# Mutating a nanobody's CDR3 against a Miniimonas SH3 domain

A lysine, with a long greasy stem and a charged tip, stands beside a patch of valines on the strands of this target, with arginines nearby. The target is a histone acetyltransferase Rv0428c-like SH3 domain-containing protein from Miniimonas, possibly just one domain of it, and the binder is a nanobody. All structures and outcomes here came from computation, not from an assay.

Target sequence: MEEPLRAGDRVVLRYRLSEAEVAAAPDGPHLTDVVGVLTQVGADAVVVDSRRGPVTVARSAVVLAKRLPPALPRC

Starting nanobody: QVQLVESGGGSVQAGGSLRLSCAASGRTVRDLAMAWFRQAPGKERENVAVIRARSGSTYYAESVKGRFTISRDNAKNTVYLQMNSLKPEDTAVYYCAADSLDSFNLNDPDYYEYWGQGTQVTVSS

Modelled complex:
């Protein structure tokens, strides 16, 4: 990850599921995506405010991050 | 830096057909997840069809299954939406969209980073 993530950025994060999450669905995916606005950017974790609520992602689990333009307006 | 240009929209009577085109530049469409969305007045933009990067696996909204077909021509770097058996409820602005990550939830417009200008499709009864 080359660019610093900042609170307020709208992002897609691809991240590795935790050991607990993988164990709960062993046949399921090891990676997932979340889209939303970063509300907290800490040293060890970030929080994404997604449509389904806040999602906390360990920075070490992030595989890819992509900044997105603002959500499309409704017209 | 991907640019998408839709064409092929217009007016047609119910039961008719149209084919929309989305010409891409800047990136190879094979390496992008591509989708068609539509937005009717007063409604939120909704997914119509998706074609995934590389594999070319396709997904359709239930309301268009059996009537619409998304396809990809890698040589022309273009994605198509063949719309058959059109109904008045298909009236909308249709948008082509692309996502460089081939995200897991491609029916959600929030994941797409590139969008075309839209093309109007009007189906009269």
């Amino acid at each position: 990850m080359e660019e610093p993530l900042r609170a307020g950025d709208r992002v897609v994060l691809r991240y590795r599921l935790s050991e607990a999450e993988v164990a709960a669905a062993p046949d399921g995916p090891h990676l997932t995506d979340v889209v939303g606005v970063l509300t907290q950017v800490g040293a060890d974790a970030v929080v994404v405010d997604s449509r389904r609520g806040p999602v906390t992602v360990a920075r070490s689990a992030v595989v890819l991050a992509k900044r997105l333009p603002p959500a499309l307006p409704r017209c | 830096q991907v640019q998408l240009v839709e064409s092929g929209g217009g007016s047609v009577q119910a039961g008719g057909s149209l084919r929309l085109s989305c010409a891409a530049s800047g990136r190879t469409v094979r390496d992008l997840a591509m989708a068609w969305f539509r937005q009717a007045p007063g409604k939120e933009r909704e997914n119509v069809a998706v074609i995934r990067a590389r594999s070319g696996s396709t997904y359709y909204a239930e309301s268009v299954k059996g009537r619409f077909t998304i396809s990809r021509d890698n040589a022309k770097n273009t994605v198509y939406l063949q719309m058959n058996s059109l109904k008045p409820e298909d009236t909308a602005v249709y948008y082509c969209a692309a996502d460089s990550l081939d995200s897991f939830n491609l029916n959600d417009p929030d994941y797409y980073e590139y969008w075309g200008q839209g093309t109007q499709v009007t189906v009269s009864s």

Numbering runs sequentially along each chain and follows no antibody scheme. Every residue discussed from 99 upward is the binder's, and all lower numbers are the target's.

The starting design met the target through CDR3. Binder residues D99 and E113 formed salt bridges with that lysine, K66, while D108 and D110 paired with target R51. L101, F104 and Y111 lay against the strands.

## L101I/D102N

The predicted outcome of L101I/D102N for engagement of the target was a large improvement. L101 had rested against target V12 and K66. Isoleucine kept both, reached L64 and added a backbone hydrogen bond to R14. N102 retained the aspartate's backbone bond to R14, and Y111 gained one to K66.

The branched isoleucine may have fitted the hydrophobic patch more fully, though neither mutation can take sole credit. Both were carried forward.

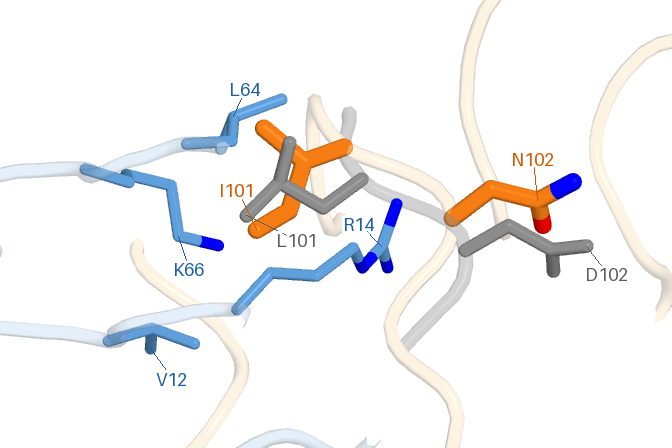
L101I/D102N near target V12, R14, L64 and K66, with old side chains in gray, new ones in orange and target residues in blue. Dashes in these pictures mark polar contacts in a single prediction; the discussion ignores those that don't recur across predictions.

## D108F/D110W

Compared with the best design so far, D108F/D110W produced much looser predicted binding. Both aspartates had formed salt bridges with target R51, and D110 also touched V35. With aromatics in their place, the nanobody could not be positioned reliably. Lost charge pairing and added bulk were both plausible causes, and the aspartates stayed.

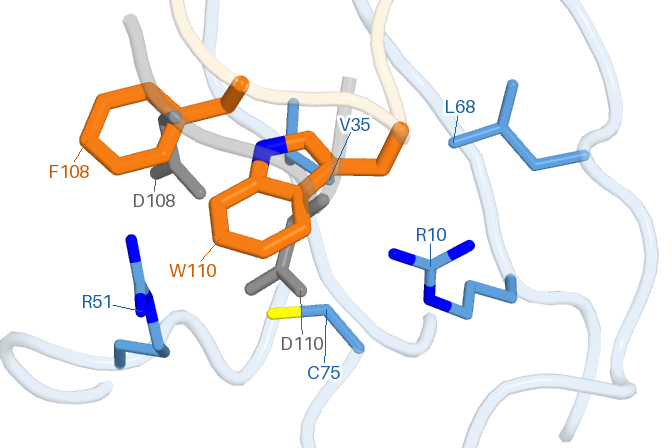
D108F/D110W with target R10, V35, R51, L68 and C75.

## S100G/I101L

S100G/I101L sharply lowered predicted affinity. S100 had only grazed target K66, whereas I101 had covered V12, L64 and K66. The variant had no dependable binding mode and was set aside. Leucine had been workable in the starting design, so the flexibility of glycine may have contributed, but the mutations were not separated.

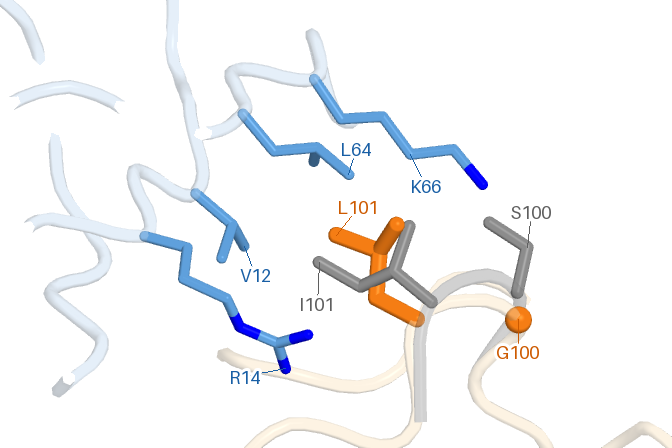
S100G/I101L beside target V12, R14, L64 and K66.

## N102E

Grafting N102E onto the best design so far greatly loosened its modelled grip. N102 had bonded to target R14 through its backbone, and with glutamate the placement of the binder became uncertain. The contacts did not explain this. Since aspartate had been accommodated earlier, length may have mattered more than charge. Asparagine was retained.

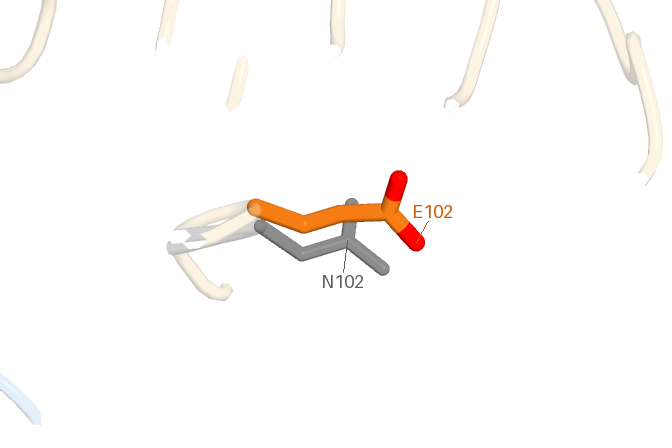
N102E, with no target residue close enough to be drawn.

## S100D

The S100D variant was a keeper, predicted to bind better. Where serine had brushed target K66, aspartate formed a salt bridge with it, and E113 gained contact with L68. In exchange, D99 lost its bridge to K66, I101 its contact with that lysine, and D108 its bridge to R51. Position 100 was perhaps the better place from which to meet the lysine's charge.

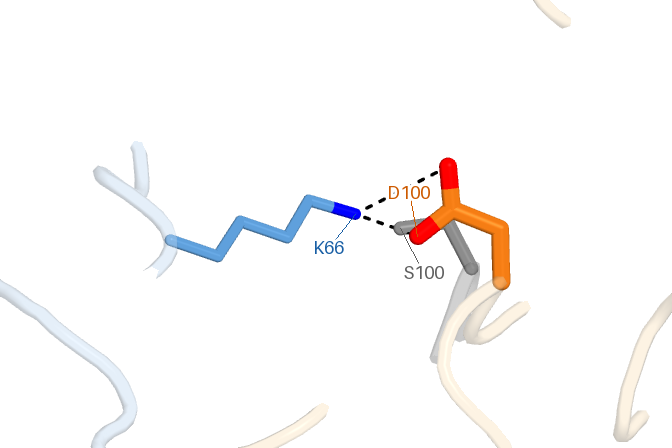
S100D next to target K66.

## N105F

For N105F, the computed outcome was an improvement. Asparagine had made no consistent contact, but phenylalanine lay against target D33. I101 also recovered its contact with K66, and Y111 gained a hydrogen bond to the backbone of V35. The ring may have steadied the loop along the strand, and it joined S100D in the best design so far.

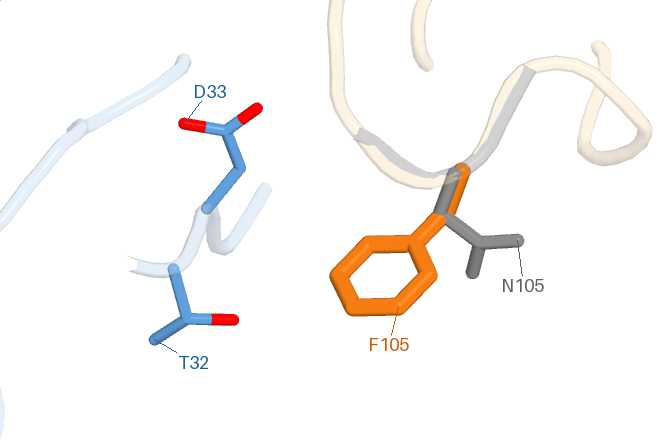
N105F beside target T32 and D33.

## F105L

Set against that design, F105L gave far weaker predicted binding. Leucine scarcely reached target D33, where the ring had rested, and I101 slipped off K66 again. Hydrophobicity alone was evidently not enough, which suggested that the ring's reach or flat face mattered. Phenylalanine stayed.

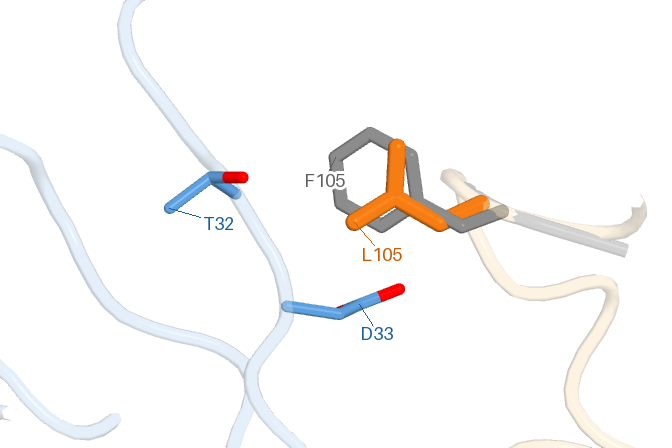
F105L beside target T32 and D33.

## Y111W

Y111W cut predicted affinity steeply. The tyrosine had lain across target V12, D33, V34 and V35 and hydrogen-bonded to the backbone of D33 and V35. With tryptophan, no trustworthy complex emerged, and the variant was dropped. An indole is wider and has no hydroxyl, so it probably could not reproduce that fit.

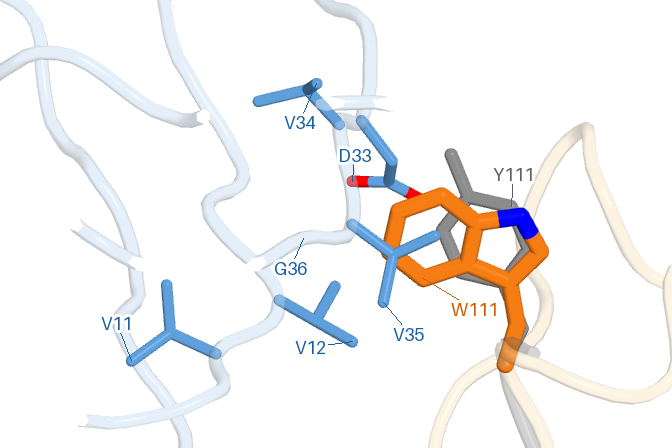
Y111W laid onto the earlier design's pose, with target V12 and the stretch from D33 to G36.

## Y111A

Introducing Y111A weakened the modelled grip severely, so it was not adopted. Alanine removed both the ring that had covered the target's valines and the hydroxyl available for hydrogen bonding. The binder no longer settled in a clear position, as might be expected if this tyrosine was an anchor.

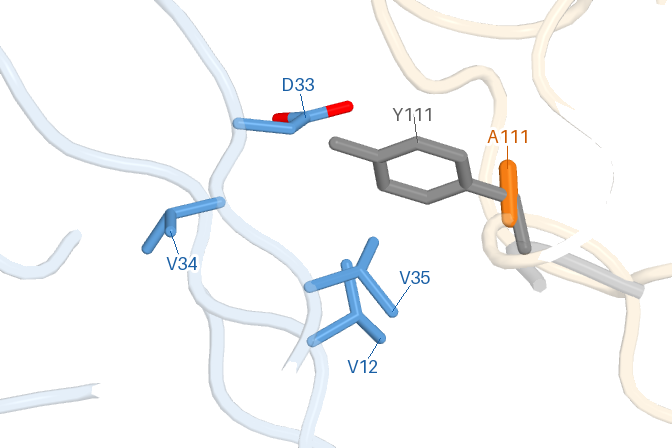
Y111A with target V12, D33, V34 and V35.

## D110Y

The D110Y variant was one to drop, with much worse predicted binding. D110 had paired with target R51, leaned on that arginine and V35, and made a backbone hydrogen bond to R10. Tyrosine left the binding mode unresolved. This single mutation suggested that a compact, negative side chain suited the spot better than a large ring.

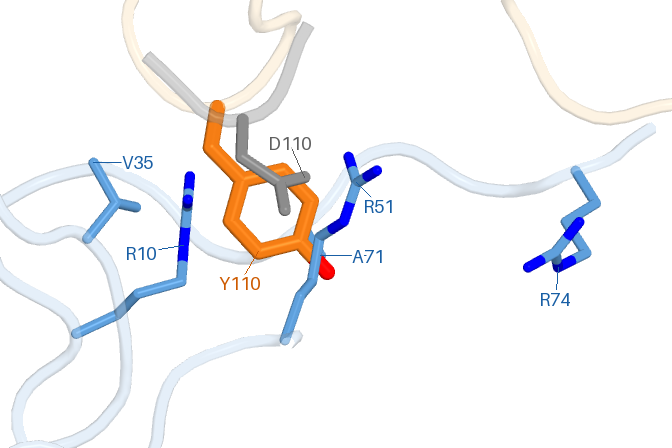
D110Y among target R10, V35, R51, A71 and R74.

## S103Q

The predicted result of S103Q was a loss. Serine had lightly touched target R14 and D33. Glutamine pressed against R14, and D99 regained its bridge to K66, but the backbone hydrogen bonds from N102 to R14 and from F104 to D33 disappeared. The longer side chain seemed to push its neighbours out of place, and serine was kept.

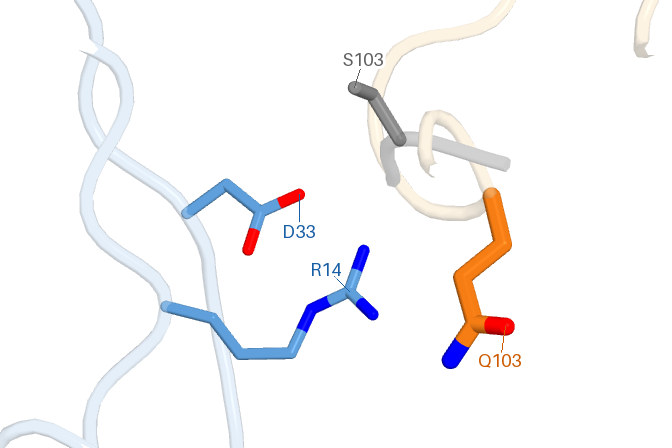
S103Q near target R14 and D33.

## I101V/Y111F

Relative to the best design so far, I101V/Y111F produced far looser computed binding and was discarded. Valine shortened the side chain that had spanned target V12, L64 and K66. Phenylalanine kept the ring at 111 but lacked the hydroxyl, the likely partner of the D33 and V35 backbone. No reliable pose remained, and either small deletion could have been responsible.

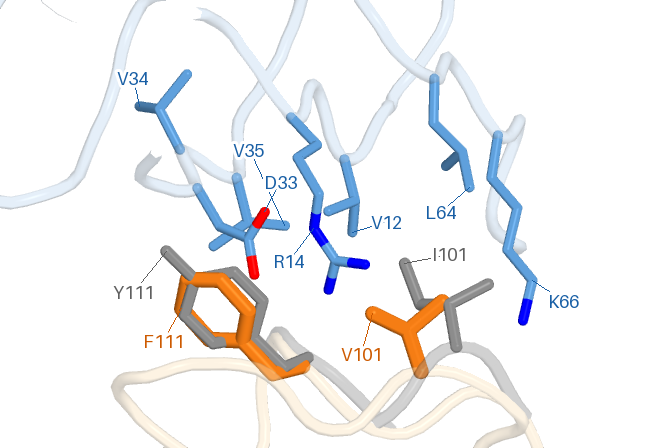
I101V/Y111F laid onto the earlier design's pose, with target V12, R14, D33 to V35, L64 and K66.

## S103Y

S103Y lowered predicted affinity. Unlike the lightly engaged serine, tyrosine sat against target V12 and D33, and the bridge from D99 to K66 returned. However, I101 lost its contacts with V12 and K66 and its backbone bond to R14. The ring apparently competed with isoleucine for the same surface, so it was not carried forward.

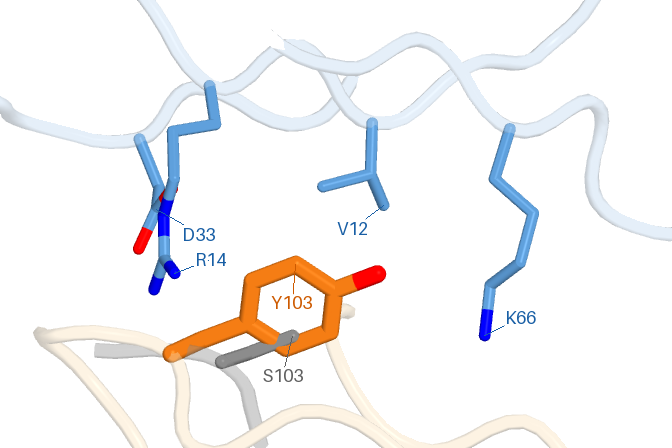
S103Y with target V12, R14, D33 and K66.

## S103E

Adding S103E loosened the modelled hold on the target. Glutamate turned serine's faint touch on target R14 into close contact and a salt bridge, and D99 again paired with K66. Yet N102 and F104 lost their backbone bonds, as with glutamine, and D110 left V35. Even a complementary charge seemed unable to pay for extra size here, and serine remained.

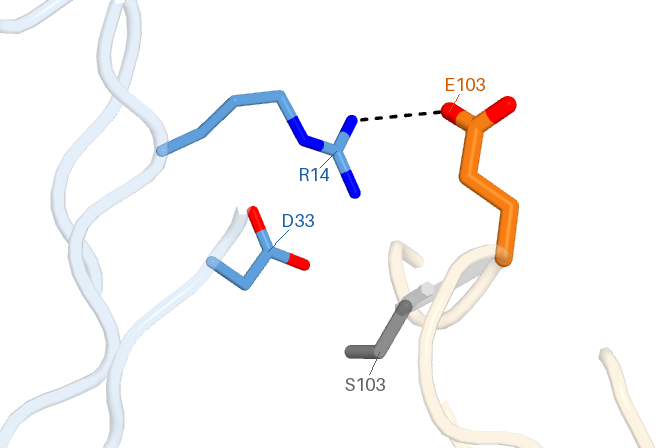
S103E near target R14 and D33.

## D110F/E113V

The D110F/E113V variant was rejected, being predicted to bind far worse. It removed the acids that had paired with target R51 and K66, and E113 had also lain along L68 and P69. The resulting complex was too uncertain to read. This agreed with the other aromatic substitutions at 110, so it revealed little about E113V itself.

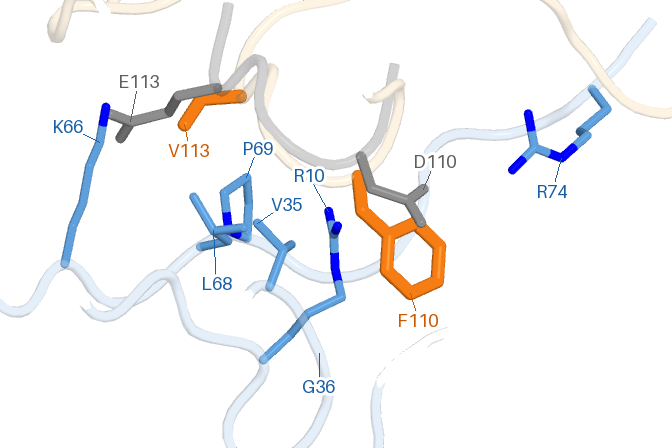
D110F/E113V with target residues including R10, V35, K66, L68 and P69.

## Y111V

The computed outcome of Y111V was a large loss. Valine touched only target V35, giving up the tyrosine's contacts with V12, D33 and V34 and its hydrogen bonds to the strand. A short hydrophobic side chain presumably could not span this surface, and tyrosine stayed.

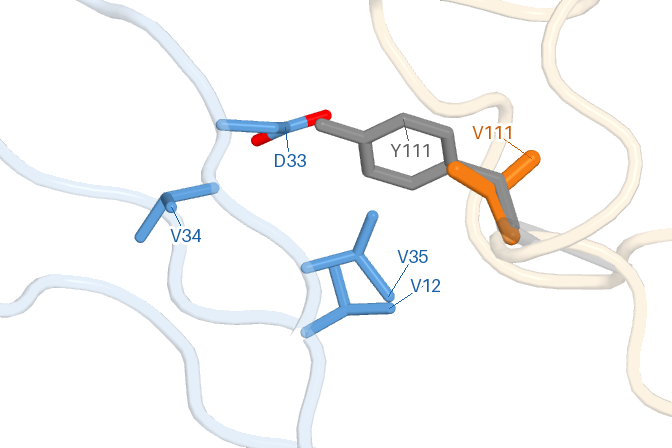
Y111V with target V12, D33, V34 and V35.

## F104I

Compared with the best design so far, F104I gave much weaker predicted binding. Phenylalanine had rested on target R14, L31 and D33. Isoleucine kept the D33 contact and backbone bond and touched T32, but no longer reached R14 or L31. The broad ring, which can lie along an arginine and against a leucine, appeared to suit this spot better and was retained.

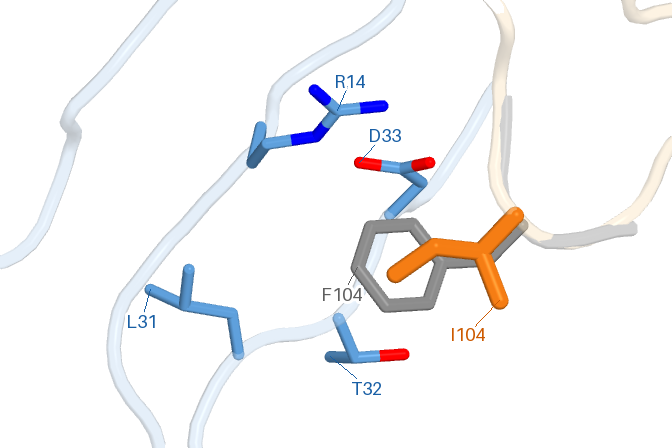
F104I among target R14, L31, T32 and D33.

## F105K

F105K strongly reduced predicted affinity and was not kept. The ring's contact with target D33 was lost, and the lysine sat near target R52, where like charges probably repelled. I101 also came off K66, and Y111 lost its bond to the V35 backbone. Both were contacts that had arrived with phenylalanine.

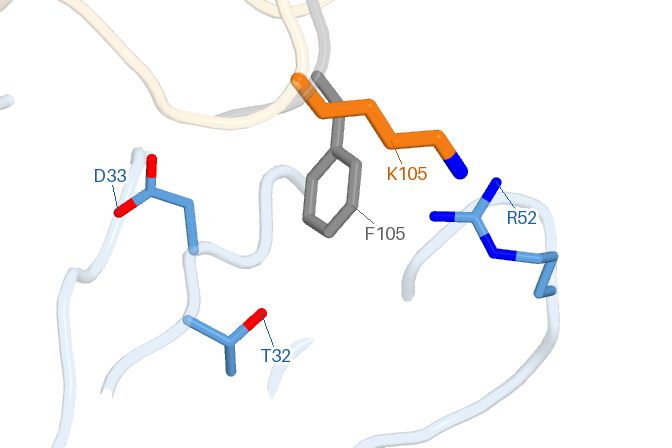
F105K near target T32, D33 and R52.

## The resulting design

The best design overall carried S100D/L101I/D102N/N105F and was predicted to bind far better than the start. Its interface was modelled with confidence and consisted of CDR3 plus framework W115, which lay against target L72.

Final nanobody: QVQLVESGGGSVQAGGSLRLSCAASGRTVRDLAMAWFRQAPGKERENVAVIRARSGSTYYAESVKGRFTISRDNAKNTVYLQMNSLKPEDTAVYYCAADDINSFFLNDPDYYEYWGQGTQVTVSS

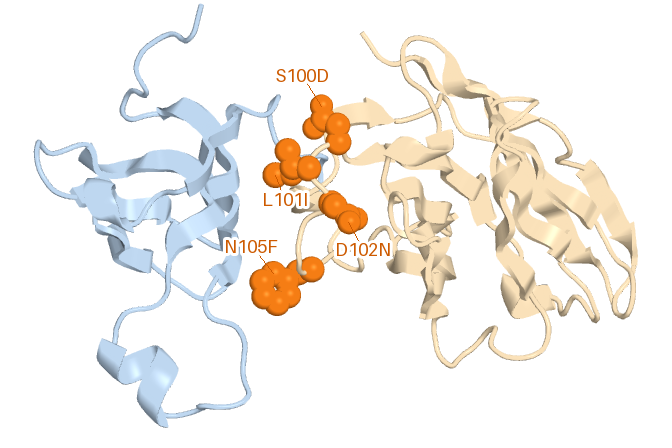
The whole final complex, with the target in pale blue, the binder in pale orange and side chains that differ from the start as orange spheres.

## What this target wants

The predictions favored closely fitted side chains on the target's strands. Binder position 111 needed tyrosine, covering the valines and bonding to the backbone of target D33 and V35. Phenylalanine was preferred at 104, against R14 and L31, and at 105, against D33. Isoleucine at 101 spanned V12, L64 and K66, although it was only ever changed alongside another residue.

Around that core, the models favored acids facing the target's positive charges: D100 and E113 toward K66, and D110 toward R51. They also favored compact residues within the loop, N102 and S103, which preserved the backbone hydrogen bonds to target R14 and D33.

The changes to avoid, by these predictions, were aromatics at 110, larger or smaller replacements at 111, aliphatic substitutes at 104 or 105, lysine at 105 near target R52, glutamate at 102 and bulk at 103. A new contact was a poor trade when it cost neighbouring residues their backbone bonds to the target.